# A nanobody against a Listeria helix-turn-helix protein

The starting design is a nanobody that sits across a helix and neighbouring strands and loops of its target, a helix-turn-helix protein from Listeria. Every structure and binding effect here is a computed estimate, not a measurement.

Target, possibly one domain of the protein: MAQRQGFTIITNRVIDDEQLKGADKLVFMAICRYAHNKTRKCHPSRETLMKKAGVSKKPFQTSLTTLEARGYICIERRTSNGLKLSNEYTVMG

Starting nanobody: QVQLVESGGGLVQAGGSLRLSCAASGSISRIYRGGWYRQAPGKQRELVAVITSGGYTYYADSVEGRSTISSDNAKNTVYLQLSSLKPEDTAVYYCNAAIGLRGGGGRAYNYWGQGTQVTVSS

Modelled complex:
């Protein structure tokens, strides 16, 4: 039985944004990799995203701030019974 | 459909204060974040402040300590209080919001207002 090849689609807006650094585009790509196709939401750990994007902690945090500021993602902090959970990311449609 | 309408801009003397308002209308199920951006002539549009539905706030270095972003969820309105205004704060201020529509399955889209002019005279 043939396996389905997975794809991640990146919109031209982020690619064409010349004010974004390479790390920003890689972090966006990593978030899109985990985003649910219908809701465009995901909650991978910061460690998971850093490994997938191939960036270290400081550039990763800077890229999240930039992507949110420029409107490519929304970030919501999550807790359950007072415990911090991984962030929820929404890829803007 | 969603519309964002800014208000509260105008001419003010240096050292003064303004409160900008951004009212969202339409078939809104959820506002994930509200934000303010500004663009001065000849410059790139820059982020000023963001507030999320969970109350998390972010401020650009250029306005930190001189601005306060807040929201009134009952009125679907986001506010930006600017104080100690300087001539370099002169710009068109734009409201931006990440909004999910009723019946939209959790998808969120960015919406922008038309902008409101803030002019700070020396």
């Amino acid at each position: 039985m043939a396996q389905r090849q997975g794809f991640t689609i990146i919109t031209n807006r982020v690619i064409d944004d010349e004010q974004l650094k390479g790390a920003d585009k890689l972090v966006f790509m990593a978030i899109c990799r985990y985003a649910h196709n219908k809701t465009r939401k995901c909650h991978p750990s910061r460690e998971t995203l850093m490994k997938k994007a191939g960036v270290s902690k400081k550039p990763f945090q800077t890229s999240l701030t930039t992507l949110e500021a420029r409107g490519y993602i929304c970030i919501e902090r999550r807790t359950s019974n007072g415990l911090k959970l991984s962030n929820e990311y929404t890829v803007m449609g | 459909q969603v519309q964002l309408v800014e208000s509260g801009g105008g001419l003010v003397q240096a050292g003064g204060s303004l409160r900008l308002s951004c009212a969202a209308s339409g078939s809104i199920s959820r506002i994930y974040r509200g934000g303010w951006y500004r663009q001065a002539p000849g410059k790139q549009r820059e982020l000023v402040a963001v507030i999320t539905s969970g109350g998390y706030t972010y401020y650009a270095d250029s306005v930190e300590g001189r601005s306060t972003i807040s929201s009134d969820n009952a009125k679907n309105t986001v506010y930006l209080q600017l104080s100690s205004l300087k001539p370099e704060d002169t710009a068109v201020y734009y409201c931006n919001a990440a909004i999910g529509l009723r019946g939209g399955g959790g998808r969120a889209y960015n919406y922008w207002g038309q902008g409101t002019q803030v002019t700070v005279s020396s």

Numbering runs sequentially along each chain. In the binder's CDR1 loop, Arg30 forms a salt bridge with target Glu76, and Tyr32 meets target Lys41 and Cys74. CDR2 and nearby framework residues face the helix carrying target Thr65, Glu68 and Ala69. CDR3 lies against target Thr39, Arg40, Met92 and Gly93. Each mutant is built on the current lead, the best design so far, and compared with it.

## CDR1 and CDR3

Q: What do G34M in CDR1 and Y109F in CDR3 do together?

A: The mutant is predicted to bind better and becomes the lead. Binder position 34 has no stable target contact either way, and Phe109 rests on target Gly93 as tyrosine did. At target Ala69, binder Val50 gains packing while Tyr37 loses a hydrogen bond. Neither mutation can be credited alone.

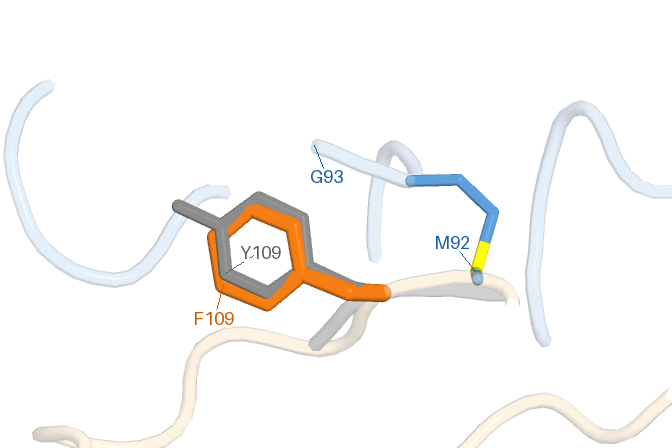
Y109F near target Met92 and Gly93, with the old side chain gray, the new one orange and target residues blue. Only one of the repeated predictions is pictured each time, with dashes for its possible hydrogen bonds; only those that persist from model to model count as bonds in the text.

Q: What happens with R33Y in CDR1?

A: Computed binding falls sharply. In the lead, binder Arg33 hydrogen-bonds to the backbone of target Ala69. With tyrosine, no reliable binding pose emerges.

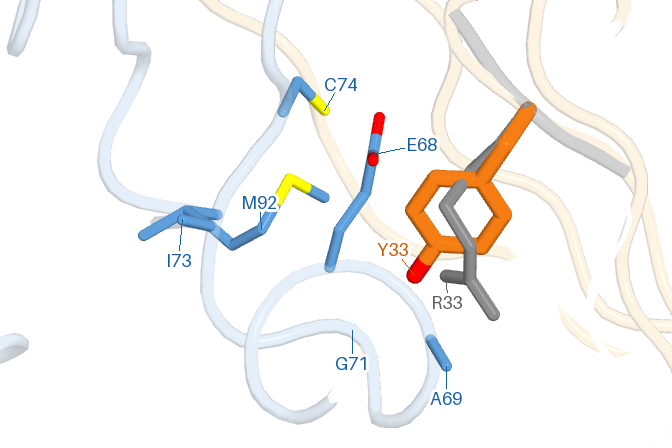
R33Y overlaid on the lead's pose, near target Glu68, Ala69 and Cys74.

Q: And the smaller substitution R33V?

A: It is strongly disfavored by the calculation, again without a dependable pose. Neither a ring nor a short branched side chain replaces arginine, which suggests that its long reach and hydrogen-bond donors matter.

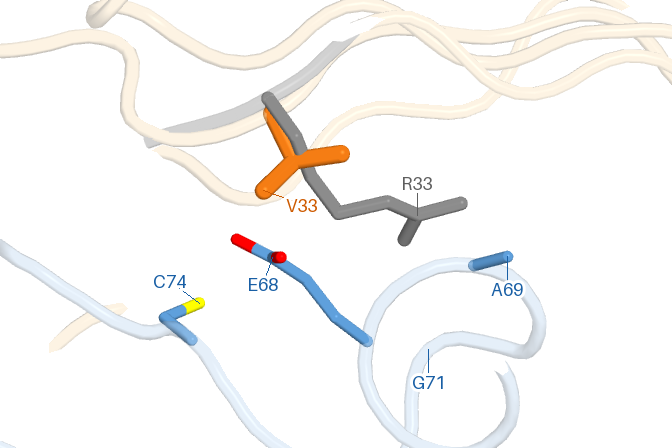
R33V overlaid on the lead's pose, near target Glu68 and Ala69.

Q: What does R30G do in CDR1?

A: The predicted effect is strongly negative. Glycine has no side chain to continue Arg30's salt bridge with target Glu76, and the complex cannot be placed with confidence.

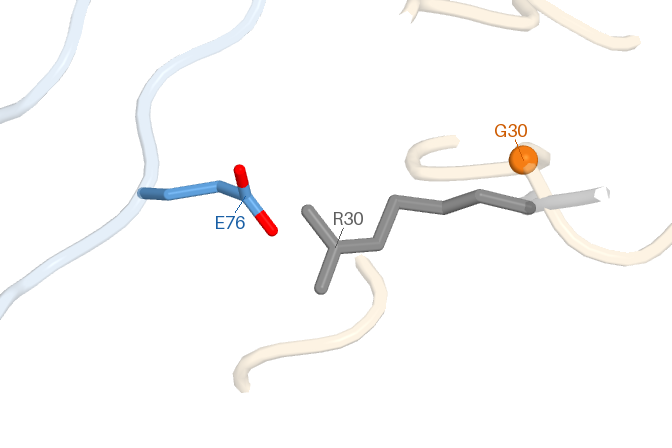
R30G overlaid on the lead's pose, beside target Glu76.

Q: How does R30E fare with R107F in CDR3?

A: This mutant is expected to be a far weaker binder, and its pose is uncertain. Glu30 would bring a like charge toward target Glu76, while phenylalanine replaces an arginine that lay against target Thr39 and Arg40. Either could contribute.

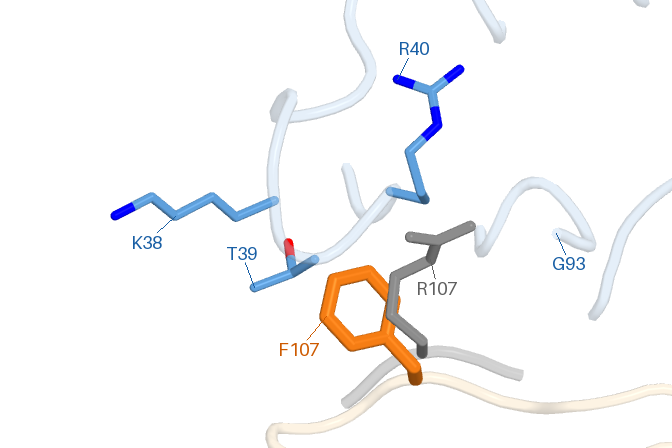
R107F overlaid on the lead's pose, near target Thr39 and Arg40.

Q: What about R30Y alone?

A: Computed binding goes down. Tyr30 only grazes target Glu76, and new packing of binder Arg107 on target Lys38 does not compensate. Bulk apparently cannot stand in for the positive charge.

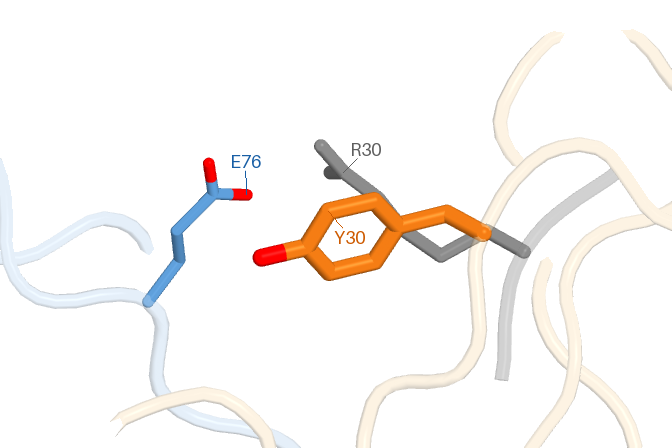
R30Y beside target Glu76.

Q: What follows from A108H in CDR3?

A: The mutant is predicted to bind much worse, with no trustworthy pose. Binder Ala108 sits against target Met92 and makes a backbone-to-backbone hydrogen bond with target Gly93. So close an approach probably leaves little room for a ring.

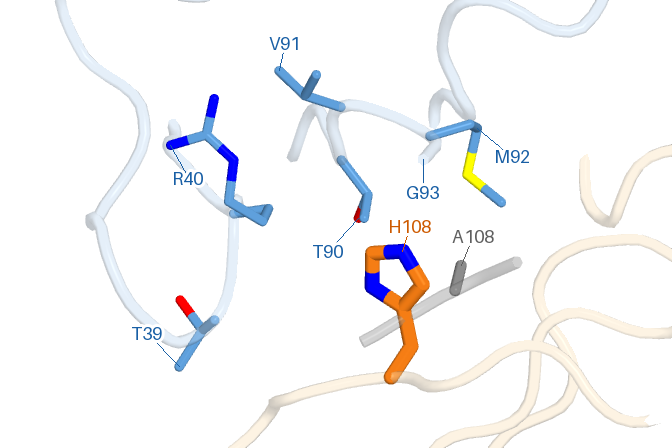
A108H among target Thr39, Arg40, Met92 and Gly93.

## CDR2 and the target helix

Q: What is the effect of Y56F?

A: Computed binding is essentially unchanged, and the lead stays. Either ring merely brushes target Thr65 and Glu68, so the hydroxyl seems to contribute little.

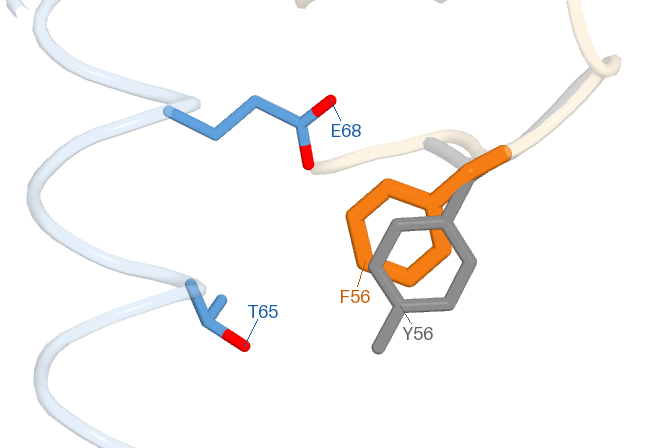
Y56F near target Thr65 and Glu68.

Q: Two residues along, what does Y58W do?

A: The calculation strongly disfavors it. Binder Trp58 lies against target Ala69 just as tyrosine does in the lead, so the contacts do not explain the drop.

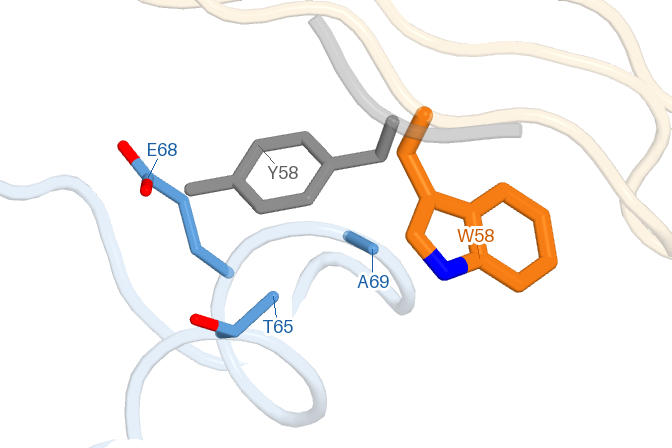
Y58W beside target Thr65, Glu68 and Ala69.

Q: How does Y56R compare with the lead?

A: Its predicted effect is positive, and it becomes the new lead. Where tyrosine hardly touched, Arg56 forms a salt bridge with target Glu68 and a hydrogen bond to the backbone of target Ile75. These appear to outweigh the nearby like charge of target Arg77 and the contacts lost by binder Leu47, Val50 and Asn110.

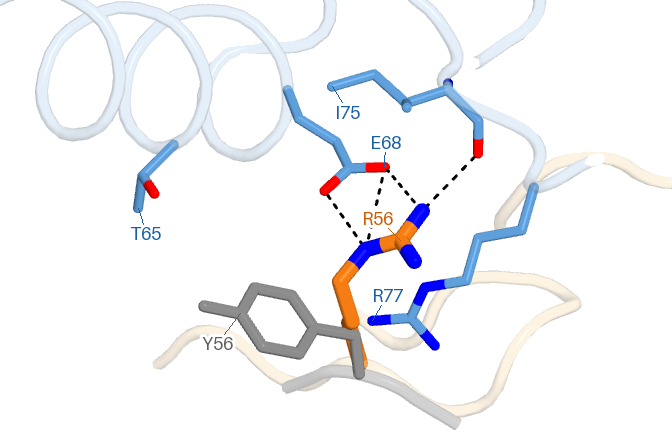
Y56R with target Glu68, Ile75 and Arg77.

## CDR1 and CDR2 along the strands and helix

Q: What happens with Y32W in CDR1?

A: The calculation favors this mutant, which takes over as lead. Trp32 stays on target Cys74 but gives up tyrosine's hydrogen bond to Lys41 and its packing on Glu76. Elsewhere, binder Leu47 returns to target Ala69, and binder Asn110 bonds to the Gly71 backbone and rests on Met92. The larger ring may help by settling the whole interface differently.

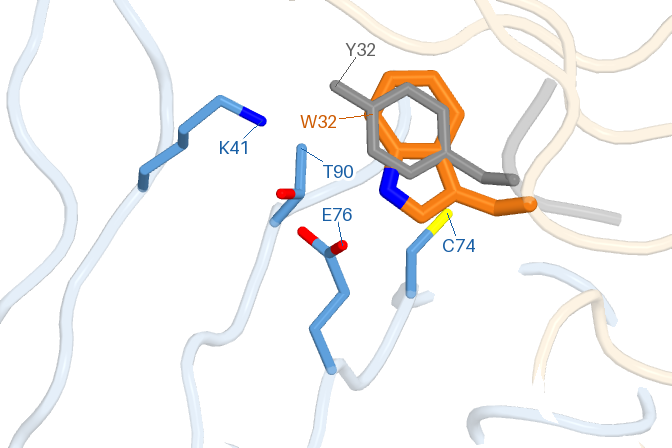
Y32W among target Lys41, Cys74 and Glu76.

Q: What do R30L and R56N do together?

A: Computed binding drops steeply. The salt bridges to target Glu76 and Glu68 both vanish, as does the bond to Ile75. Leu30 only skims target Glu76, and Asn56 only skims Arg77. The lost charges are the likely cause, though their shares cannot be separated.

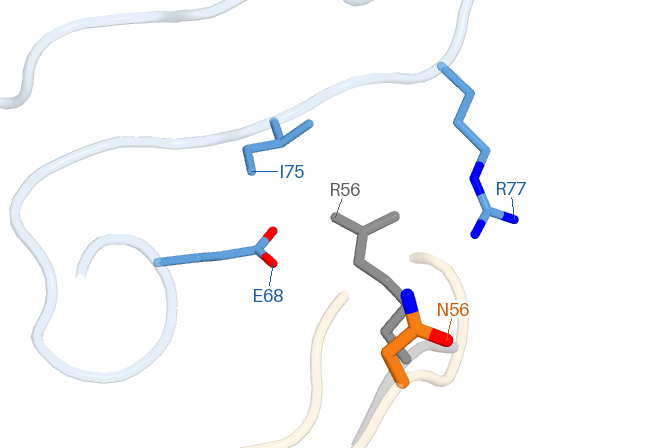
R56N near target Glu68, Ile75 and Arg77.

Q: What does T52N change in CDR2?

A: The predicted effect is about neutral, so the lead is kept. Asn52 hydrogen-bonds to target Glu68, where threonine packed. Binder Trp32 and Arg33 also gain hydrogen bonds, but Arg56 loses its bond to target Ile75. The exchanges seem to cancel.

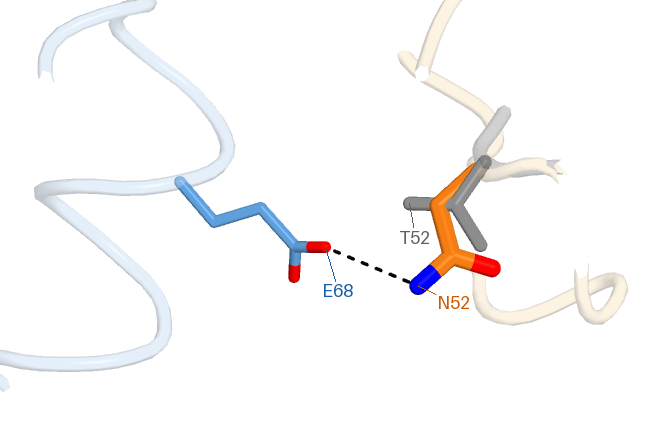
T52N beside target Glu68.

Q: And R56K?

A: It is predicted to bind about as well, and arginine stays. Lys56 keeps the salt bridge with target Glu68, leaves Ile75 and Arg77, and hydrogen-bonds to Thr65. The shared positive charge looks like the important feature.

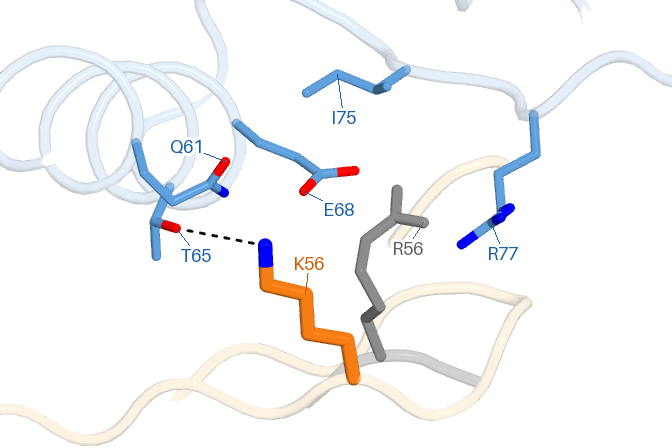
R56K among target Thr65, Glu68, Ile75 and Arg77.

## CDR3 and CDR2

Q: How do R107Y and F109A fare together in CDR3?

A: The pair is expected to make a much weaker binder. Tyr107 keeps target Arg40 but trades Thr39 for Gly93. Ala109 loses the ring's packing on Gly93 and scarcely reaches Met92, while binder Asn110 lets go of target Gly71 and Met92. The loop seems to loosen, through either mutation or both.

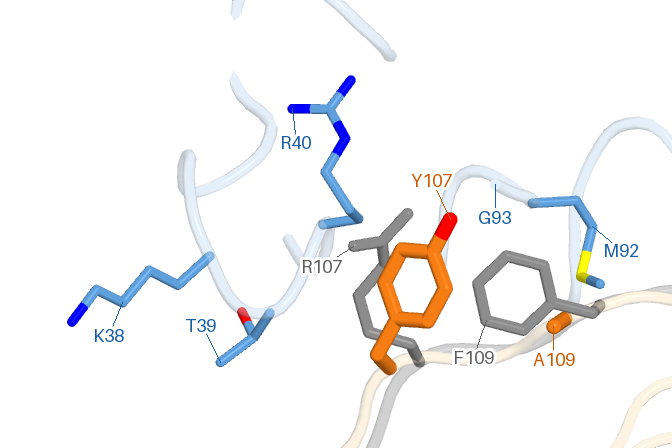
R107Y and F109A near target Thr39, Arg40, Met92 and Gly93.

Q: What about T52S with Y58R in CDR2?

A: The predicted effect is heavily negative, and no convincing pose is found. In this lead, binder Thr52 rests on target Glu68, while Tyr58 covers Thr65, Glu68 and Ala69 and hydrogen-bonds to Glu68. A smaller serine and a flexible arginine may cover this helix poorly, but neither is tested alone.

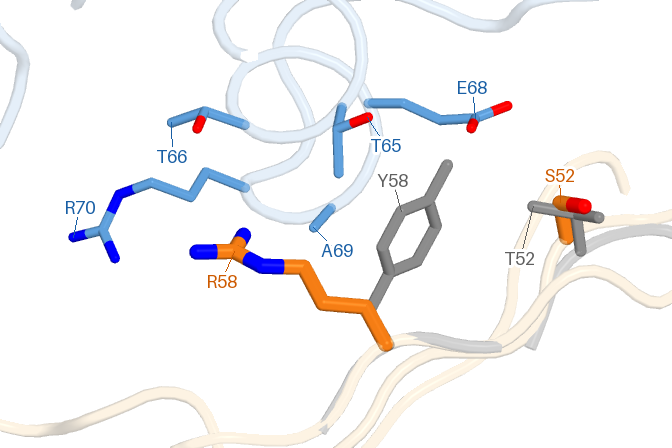
T52S and Y58R overlaid on the lead's pose, near target Thr65, Glu68 and Ala69.

Q: What comes of Y58L with F109E?

A: Computed binding goes far down. Of tyrosine's partners, Leu58 keeps only target Ala69, and Glu109 makes just glancing contact with target Met92 and Gly93. Binder Arg107 shifts from target Thr39 to the Lys38 backbone, and Arg56 and Asn110 also lose contacts. Removing either ring could be responsible.

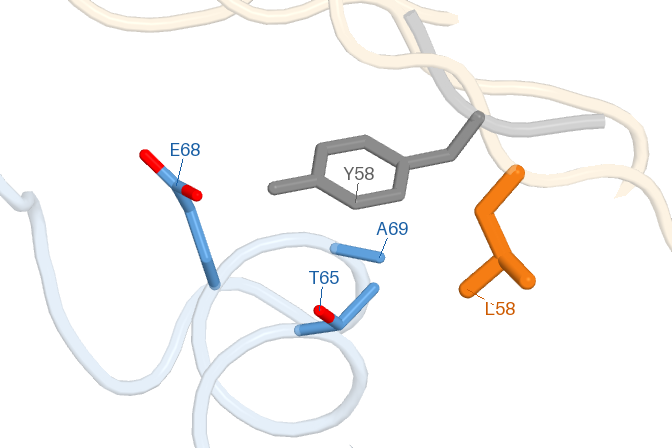
Y58L beside target Thr65, Glu68 and Ala69.

Q: What does G106S do in CDR3?

A: The mutant is predicted to bind worse. Ser106 keeps glycine's backbone hydrogen bond to target Lys41 and adds packing there, but binder Asn110 leaves target Met92. The contacts give no clear reason; glycine's flexibility may suit this loop.

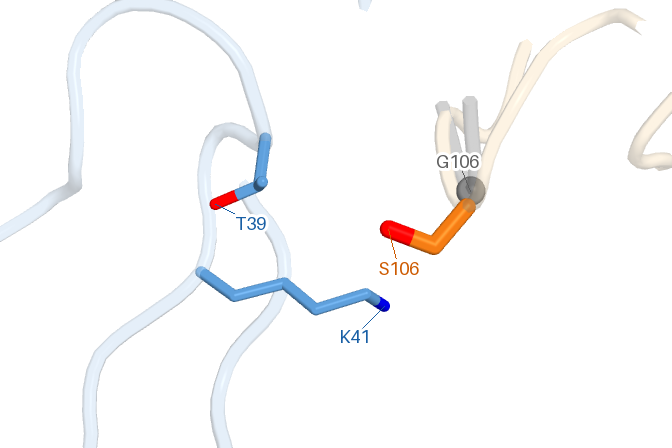
G106S near target Thr39 and Lys41.

## The whole interface

The best design carries G34M, Y109F, Y56R and Y32W. It is predicted to bind far better than the starting nanobody, with a confidently modelled interface.

Final nanobody: QVQLVESGGGLVQAGGSLRLSCAASGSISRIWRMGWYRQAPGKQRELVAVITSGGRTYYADSVEGRSTISSDNAKNTVYLQLSSLKPEDTAVYYCNAAIGLRGGGGRAFNYWGQGTQVTVSS

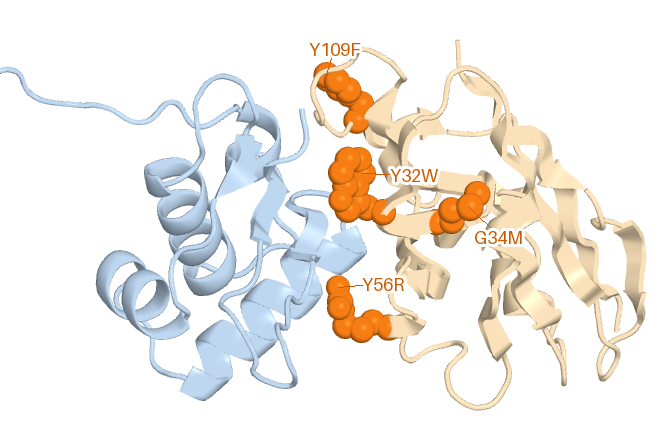
The final complex, with the target pale blue, the binder pale orange and side chains that differ from the start as orange spheres.

The predictions favor positive charges facing the target's glutamates: binder Arg30 for Glu76, and arginine or lysine at 56 for Glu68. They favor tryptophan at 32 against target Cys74 and tyrosine at 58 across the helix, with threonine or asparagine beside it at 52. Arg33 is worth keeping on the evidence of its early mutants, although it has no steady contact in the final model.

In CDR3, the calculations prefer glycine at 106 and a small alanine at 108, whose backbone pairs with target Gly93. Arg107 and Phe109 also look worth keeping, though they are only ever replaced alongside other mutations.

The predictions argue against removing the charge at 30, adding bulk at 106 or 108, and swapping out Tyr58, even for another aromatic residue.